Mutating an antibody Fv against a FadR/GntR family transcriptional regulator

The surface that the binder covers on this Pseudomonadota regulator consists of two helical stretches and nearby loops. It mixes acidic side chains with hydrophobic ones.

Target sequence: NRGSLSDTVYEALHELITTGAFAENSRLPSENDLALEYKVSRPVLRQALSRLRNEGLVESRQGSGSFVSRRATGSISFG

Starting Fv: VH: EVKLEESGGGLVQPGGSMKLSCVASGIKFYFYIMSWVRQSPEKGLEWVAEIESELYGYATHYAASVKGRFTISRDDSKSSVYLQMNNLRPEDTGIYYCTTSFRVMYSIFYWGQGTSLTVSS VL: DIVLTQSPASLAVSLGQRATISCRASESLEDKGTDNLNWFQQRPGQPPKLLIYASSNLFSGVPARFSGSGSGTDFSLNIHPMEEDDTAMYFCQQHVKDSWTFGGGTKLEIK

Modelled complex:
């Protein structure tokens, strides 16, 4: 119904980001924790995160992990 | 806008039964963990039951005080969660809130307005 | 179950001043690098609403004058500056694994 496992994880994280459950500019749980929580392999989880990064919803900060982008609720919010 | 709207509360005698319903809008309902939390002056806020999303097989969990008497269920096609309450006791009296949560955050981020249940002779 | 003890039970704070509410857990709330302590505000006649999740993360739409801190067993909610709309009950809450509990609440009002 939802496609691949990566699509399911992507959809779940996208929902949390766009509704604001994961606050703008907040740190996401680690890849290991997310993979364990969603019961997927790390490559599957990374595929979902890559889609979110490509869409501007998540950004990586070297040495600090992945964060919800300041643009997560829309480009106009801070524009 | 996220909205959770409970219904079904009222007055019931000890030993009776009641079913609560909650309808959600403004969220992709099938994705969320749905829970019931109750509030009374004597015990404050108490978690009652949760039902996991489809991803986790709709697994259910209950507080010890209600296990065996209460049953949580959901219907994703109607964006609804239900709480069937049997063998009600006076200590079940309170305001029952429908809530949403997300597994990796382990927090309740949306609450309904609540529906009142009174269990009294 | 993990017991959450809030203090004080009641607090009066002048407009513009700082309000600090404490929550102590009977055992550590740390799990996989995250402190799983959340804060809720309940204004009179309203349901609770989320302020802070995972000890220090501000929920969407919550004013920046709210902040959370702490780790392990000791946590605090800070409101600065205090505004009239902040008159409410405040609850801490934890969900570590299969344990869901709330603190007893702190009533905050304008002095």
């Amino acid at each position: 119904n939802r496609g691949s496992l990566s699509d399911t994880v992507y959809e779940a994280l996208h929902e949390l980001i766009t509704t604001g459950a994961f606050a703008e500019n907040s740190r996401l749980p680690s890849e290991n924790d997310l993979a364990l929580e969603y019961k997927v392999s790390r490559p599957v989880l990374r595929q979902a995160l890559s889609r979110l990064r490509n869409e501007g919803l998540v950004e990586s900060r070297q040495g600090s992990g992945s964060f919800v982008s300041r643009r997560a609720t829309g480009s106009i919010s801070f524009g | 806008e996220v909205k959770l709207e409970e219904s079904g509360g009222g007055l019931v005698q000890p030993g009776g039964s009641m079913k609560l319903s909650c309808v959600a809008s403004g969220i992709k309902f099938y994705f969320y963990i749905m829970s019931w939390v109750r509030q009374s002056p004597e015990k404050g806020l108490e978690w009652v039951a949760e039902i996991e999303s489809e991803l986790y097989g709709y697994a259910t969990h209950y507080a010890a005080s209600v296990k065996g008497r209460f049953t949580i269920s959901r219907d994703d096609s109607k964006s609804s969660v239900y709480l069937q309450m049997n063998n009600l006791r006076p200590e079940d009296t309170g305001i029952y809130y429908c809530t949403t949560s997300f597994r990796v955050m382990y927090s309740i981020f949306y609450w309904g307005q609540g529906t009142s249940l009174t269990v009294s002779s | 179950d993990i017991v959450l003890t809030q203090s004080p039970a009641s607090l009066a704070v002048s407009l513009g001043q700082r309000a600090t509410i404490s929550c102590r857990a009977s055992e550590s709330l740390e799990d996989k690098g995250t402190d799983n302590l959340n804060w809720f505000q309940q204004r009179p006649g309203q349901p609770p609403k989320l302020l802070i999740y995972a000890s220090s993360n501000l929920f969407s739409g919550v004013p920046a004058r709210f902040s959370g801190s702490g780790s392990g067993t000791d946590f605090s909610l800070n409101i600065h500056p205090m505004e009239e709309d902040d008159t409410a009950m405040y609850f801490c809450q934890q969900h570590v694994k299969d344990s869901w509990t709330f603190g007893g609440g702190t009533k905050l009002e304008i002095k």

One helix presents T8, E11, A12, E15, L16 and T19, and leads into a loop containing G20, A21, F22 and A23. The other presents L34, E37 and Y38, followed by K39. Binder residues are marked VH or VL, unmarked residues belong to the target, and numbering runs sequentially along each chain.

None of these antibodies has been made or assayed, so every structure and binding effect is a prediction. Each round mutates the parent, meaning the best design so far. The first parent is the starting Fv, which cannot be placed on the target with confidence.

1. VH Y30H/F31W leaves computed binding about level. Both mutations exchange one aromatic ring for another in CDR-H1. The variant has no more reliable a placement than the parent, so there are no contacts to interpret, and the starting Fv is kept.

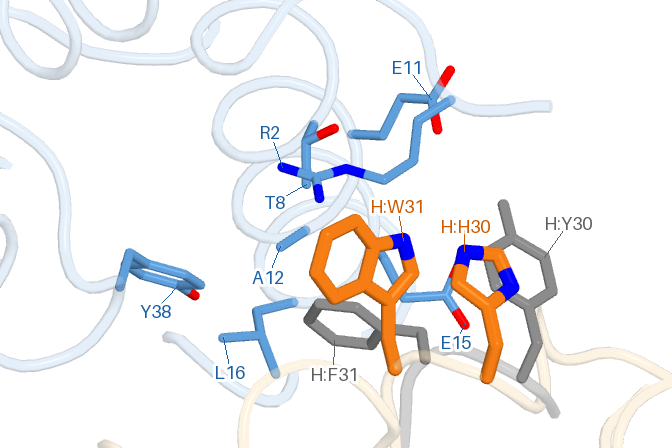
VH Y30H/F31W near E11, A12 and E15, with old side chains in gray, new ones in orange and target residues in blue. Here and below, any dashes link polar atoms that lie close in one sampled model; the description keeps to bonds found in a majority of the models.

2. With VH F31L and VL K32R, predicted affinity increases sharply. A defined binding mode appears: VH L31 rests against E11, A12 and E15, while VL R32 in CDR-L1 forms a salt bridge with E37. Leucine may fit the helix face better than a ring, and arginine offers a carboxylate more hydrogen-bond donors than lysine does. Their contributions cannot be separated, and both enter the new parent.

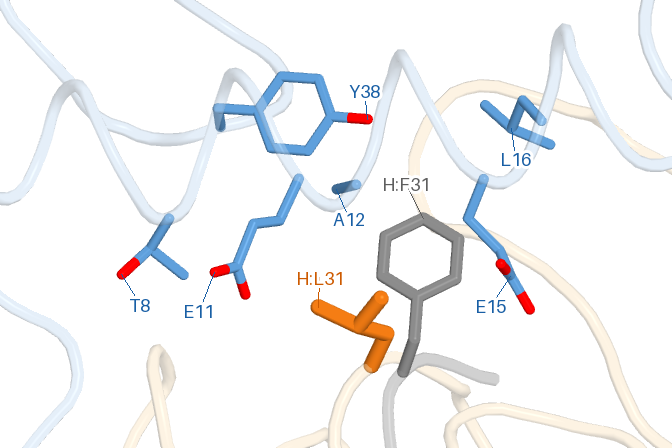
VH F31L beside E11, A12 and E15.

3. VH I27S with VL R32N scores below the parent. VH position 27 only grazes E15 with either side chain, but the short, neutral VL N32 gives up the E37 salt bridge and merely brushes D33. VH K28 and VH L31 also lose their hold on E15. Both acidic anchors seem to suffer, and the mutations are dropped.

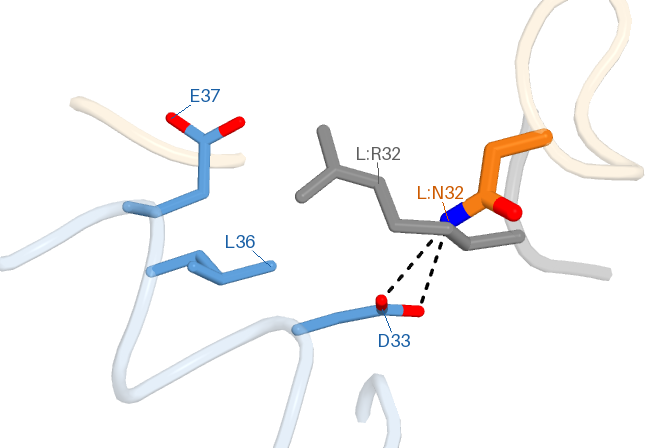
VL R32N near D33, L36 and E37.

4. The modelled interface deteriorates with VH L31Y/V104I/Y110F. In CDR-H3, the parent's VH V104 nestles among L16, F22, L34, E37 and Y38, whereas isoleucine keeps only L34 and E37. VH Y31 loses E15. Closer contact between VH F110 and T19 apparently cannot offset the thinner packing, so the parent stays.

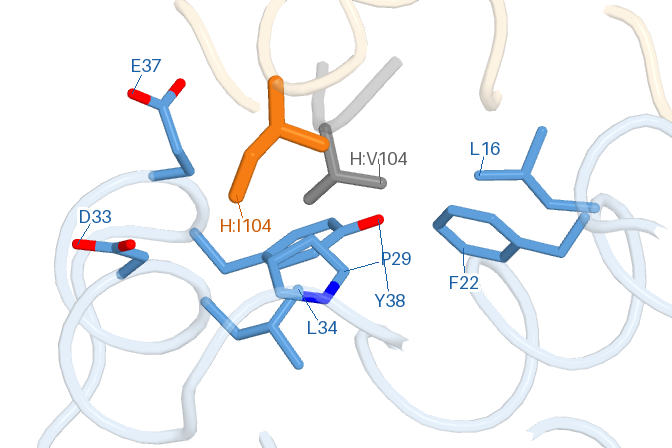
VH V104I among L16, F22, L34, E37 and Y38.

5. VH F102E/R103P/V104L is computed to be unfavorable and is discarded. VH E102 keeps L16 and hydrogen-bonds to Y38, but loses E15 and brings negative charge to an acidic surface. Proline at VH 103 removes a positive charge and the hydrogen bond to the E37 backbone, and may constrain CDR-H3. VH L104 touches the same residues as valine, so the contacts do not reveal its effect.

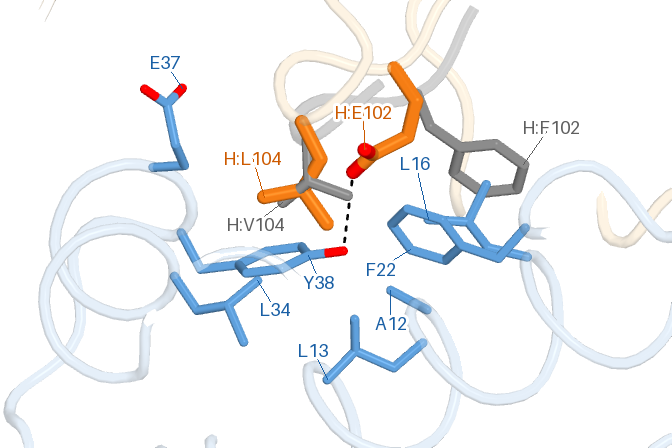
VH F102E/V104L near L16, F22, L34 and Y38.

6. For VH L55S with VL Y53I, predicted affinity hardly moves. Serine in CDR-H2 gives up leucine's contact with L5 and scarcely reaches T8. In the framework, VL I53 still lies against A21 but cannot make tyrosine's hydrogen bonds to the backbone of A21 and A23. These interactions appear dispensable here, and the parent is unchanged.

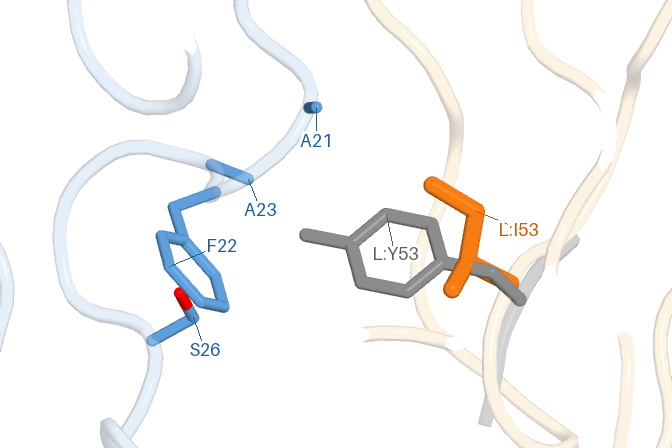
VL Y53I beside A21, F22 and A23.

7. Computed binding goes down with VH K28E/Y30W. VH E28 preserves the backbone hydrogen bond to E15, but now sets an acid beside an acidic helix. VH W30 trades tyrosine's R2 contact and E11 hydrogen bond for packing against N1 and T8. Either the charge reversal or the missing hydroxyl could be responsible, and neither mutation is kept.

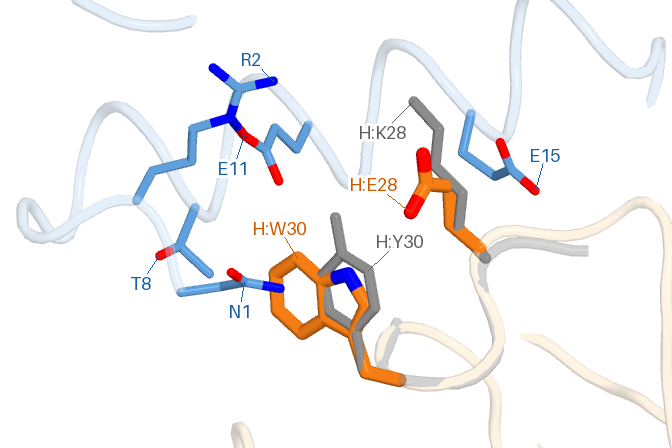
VH K28E/Y30W near N1, R2, T8, E11 and E15.

8. VH Y30E/F102I scores below the parent and is set aside. Where VH Y30 donates a hydrogen bond to E11, glutamate puts one negative charge close to another, which probably repels. VH I102 retains L16 but no longer reaches E15 as phenylalanine does.

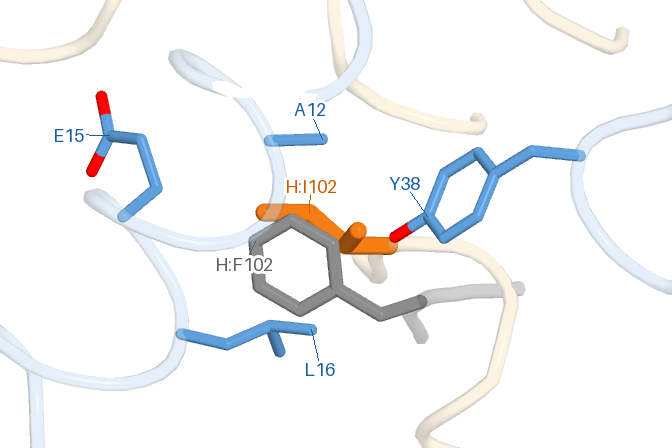
VH F102I near A12, E15, L16 and Y38.

9. VH F109L with VL S60P is computed to be roughly neutral. Leucine loosens the CDR-H3 contact with A21, while proline in CDR-L2 keeps G20 and adds A21. VH F102 also picks up A12, and VH V104 picks up P29. Small gains and losses may cancel, and the parent remains.

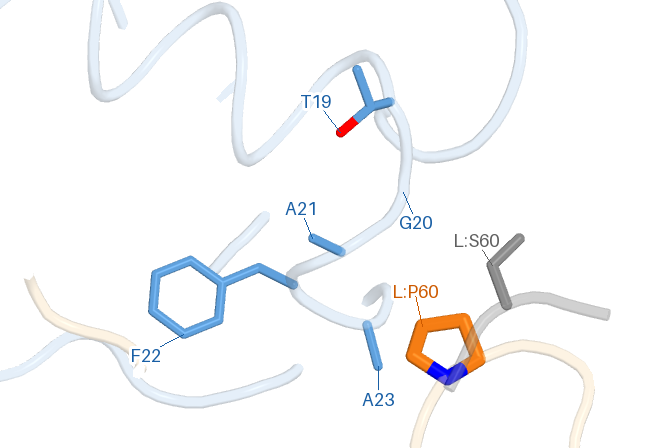
VL S60P beside G20 and A21.

10. Predicted affinity decreases with VH Y30E/F102W. VH E30 makes no lasting contact, and VH W102 keeps L16 while exchanging E15 for Y38. The binder shifts, breaking the salt bridge from VH E54 to R2 and separating VH L31 from A12 and VH V104 from L34. The bulky indole may be pushing it out of place. The pair is dropped.

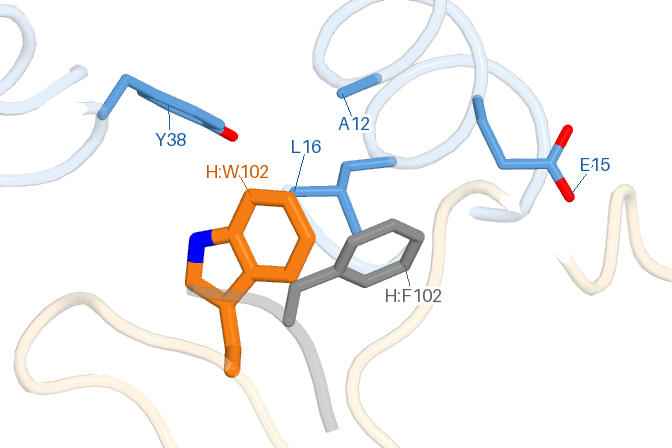
VH F102W near E15, L16 and Y38.

11. With VH Y56D/F102Q/M105I, the modelled interface improves. In CDR-H2, VH Y56 leans on Y38 and K39 and hydrogen-bonds to the Y38 backbone; aspartate replaces all this with a salt bridge to K39. VH Q102 keeps L16 but loses E15, and VH I105 covers A21 and F22 as methionine does. The new charge pair is a plausible cause, though it is not tested alone. All three mutations pass into the parent.

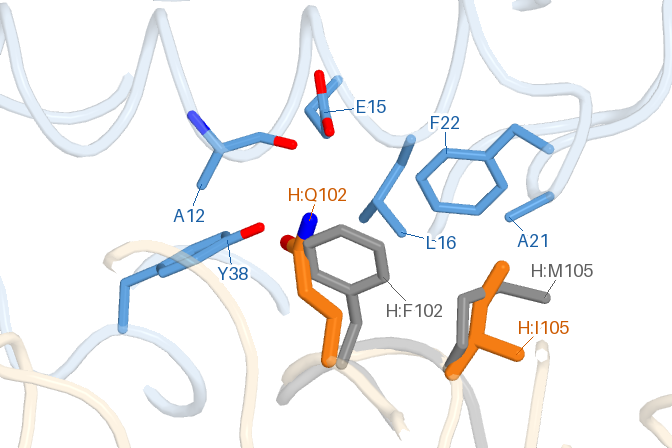
VH F102Q/M105I near L16, A21, F22 and Y38.

12. VH L31M/Q102M/R103I is computed to be unfavorable. VH M31 touches the same residues as leucine, and VH M102 even regains E15. VH I103 keeps Y38 but loses E37, including the backbone hydrogen bond. Although it removes a like charge from beside K39, it also takes a cation away from a mostly acidic site, which may matter more. The parent is retained.

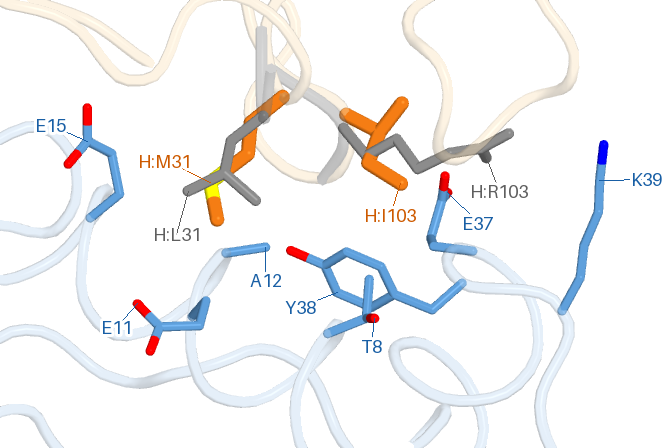
VH L31M/R103I near E11, A12, E15, E37, Y38 and K39.

13. Computed binding goes down steeply with VH L31K/I105V, and the variant is abandoned. The Fv can no longer be positioned reliably. In the parent, VH L31 covers A12 between E11 and E15, and VH I105 covers A21 and F22. Lysine may be a poor substitute for that nonpolar packing despite the neighboring acids, or valine may be too short.

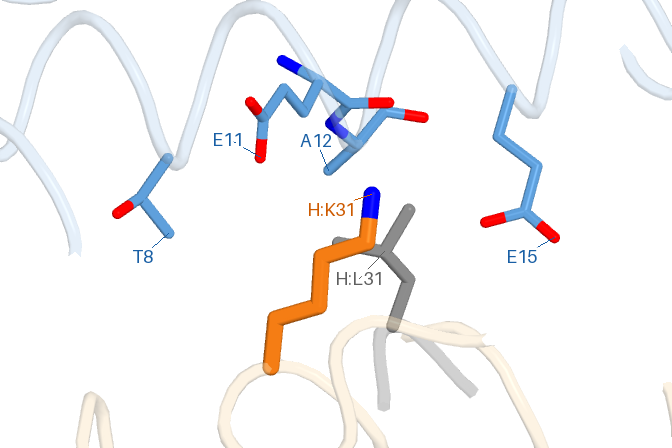
VH L31K near T8, E11, A12 and E15.

14. VH R103K/Y106G scores above the parent and replaces it. Both CDR-H3 positions give up their hydrogen bonds and packing at E37, and VH K103 remains close to K39, so local contacts do not explain the gain. Elsewhere, VH Y110 gains a hydrogen bond to T19, and VL S60 gains one to the G20 backbone and meets A23, although VL Y53 loses its bond to A21. Removing bulk may let the Fv settle differently against this loop.

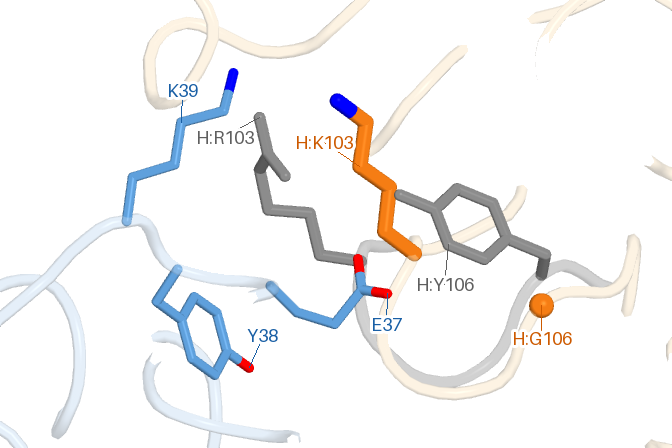
VH R103K/Y106G near E37, Y38 and K39.

15. The modelled interface deteriorates badly with VH V104L and VL S99P. Leucine adds L16 and P29 to valine's contacts, while VL position 99 in CDR-L3 has no stable contact either way. However, the hydrogen bonds from VH Y110 to T19 and from VL S60 to G20 disappear. The larger side chain may wedge the Fv away from them, or proline may distort CDR-L3. The parent stands.

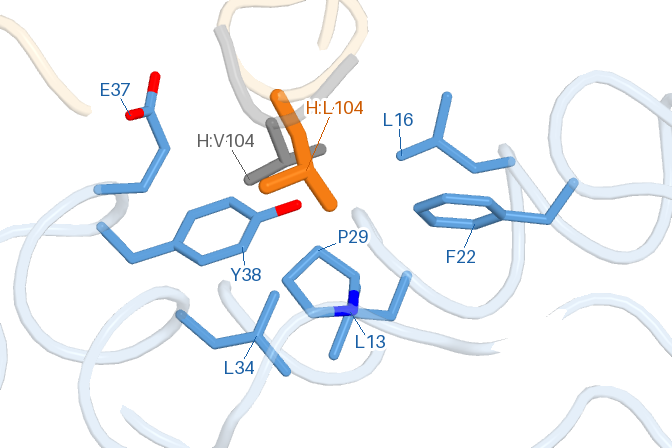
VH V104L among L16, F22, P29, L34, E37 and Y38.

16. With VH I27Y/Y32K, predicted affinity decreases greatly. VH position 27 still only skims E15. VH K32 forms a salt bridge with E15 in place of tyrosine's hydrogen bond and ring packing, but VH L31 loses E15, VH F109 loses L16, and VH Y110 loses its bond to T19. The ring may support the surrounding interface in a way that a flexible cation cannot. Neither mutation is carried forward.

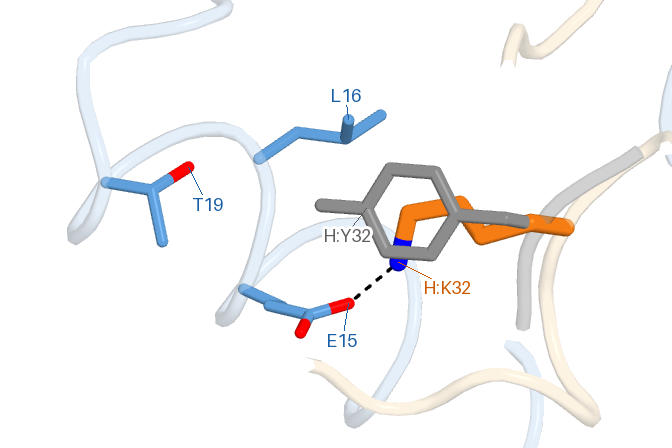
VH Y32K near E15, L16 and T19.

17. VH S53T/V104L scores far below the parent and is not adopted. VH position 53 in CDR-H2 makes no persistent contact before or after. VH L104 again adds L16 and P29, and the same hydrogen bonds to T19 and G20 vanish. Seeing round 15 repeated with a different companion mutation points to leucine as the likely cause: touching more residues need not mean fitting better.

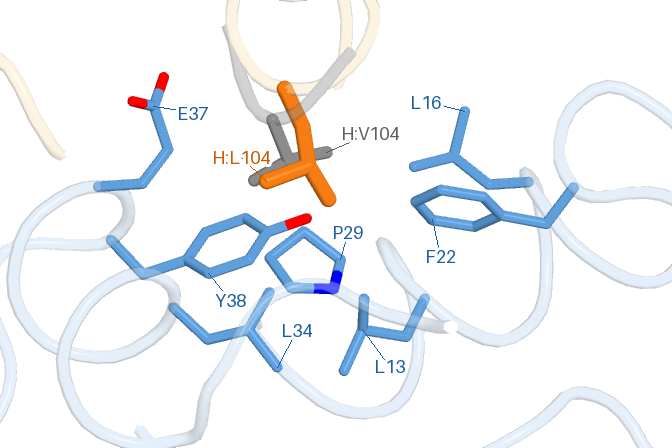
VH V104L with L16, F22, P29, L34 and Y38 around it.

The best design overall comes from round 14 and carries VH F31L/Y56D/F102Q/R103K/M105I/Y106G and VL K32R. It scores far above the starting Fv, although its predicted interface is only moderately confident.

Final Fv: VH: EVKLEESGGGLVQPGGSMKLSCVASGIKFYLYIMSWVRQSPEKGLEWVAEIESELDGYATHYAASVKGRFTISRDDSKSSVYLQMNNLRPEDTGIYYCTTSQKVIGSIFYWGQGTSLTVSS VL: DIVLTQSPASLAVSLGQRATISCRASESLEDRGTDNLNWFQQRPGQPPKLLIYASSNLFSGVPARFSGSGSGTDFSLNIHPMEEDDTAMYFCQQHVKDSWTFGGGTKLEIK

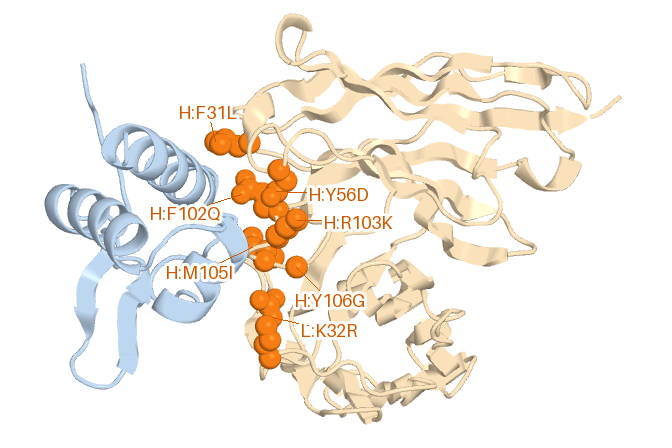
The whole final complex, with the target in pale blue, the binder in pale orange and side chains that differ from the start as orange spheres.

The predictions favor a compact hydrophobic center on the binder. VH V104 fits among F22, L34, E37 and Y38, VH I105 and VH F109 cover A21 and its neighbors, and VH Q102 lies against L16. Along the first helix, they favor a medium aliphatic side chain at VH 31, over A12, and tyrosine at VH 32, against E15.

Around that center, the favored design matches charges: VH K28 with E11, VL R32 with E37, and VH D56 with K39. It keeps a cation at VH 103, has glycine at VH 106, and places the hydroxyl-bearing VH Y110 and VL S60 where they can hydrogen-bond to T19 and G20.

The predictions argue against acids at VH 28 or VH 30, anything larger than valine at VH 104, and rings at VH 31. They also discourage replacing the packing of VH L31 or VH Y32 with lysine simply because a glutamate is near. Since every round combines mutations, each of these single-position preferences remains an inference.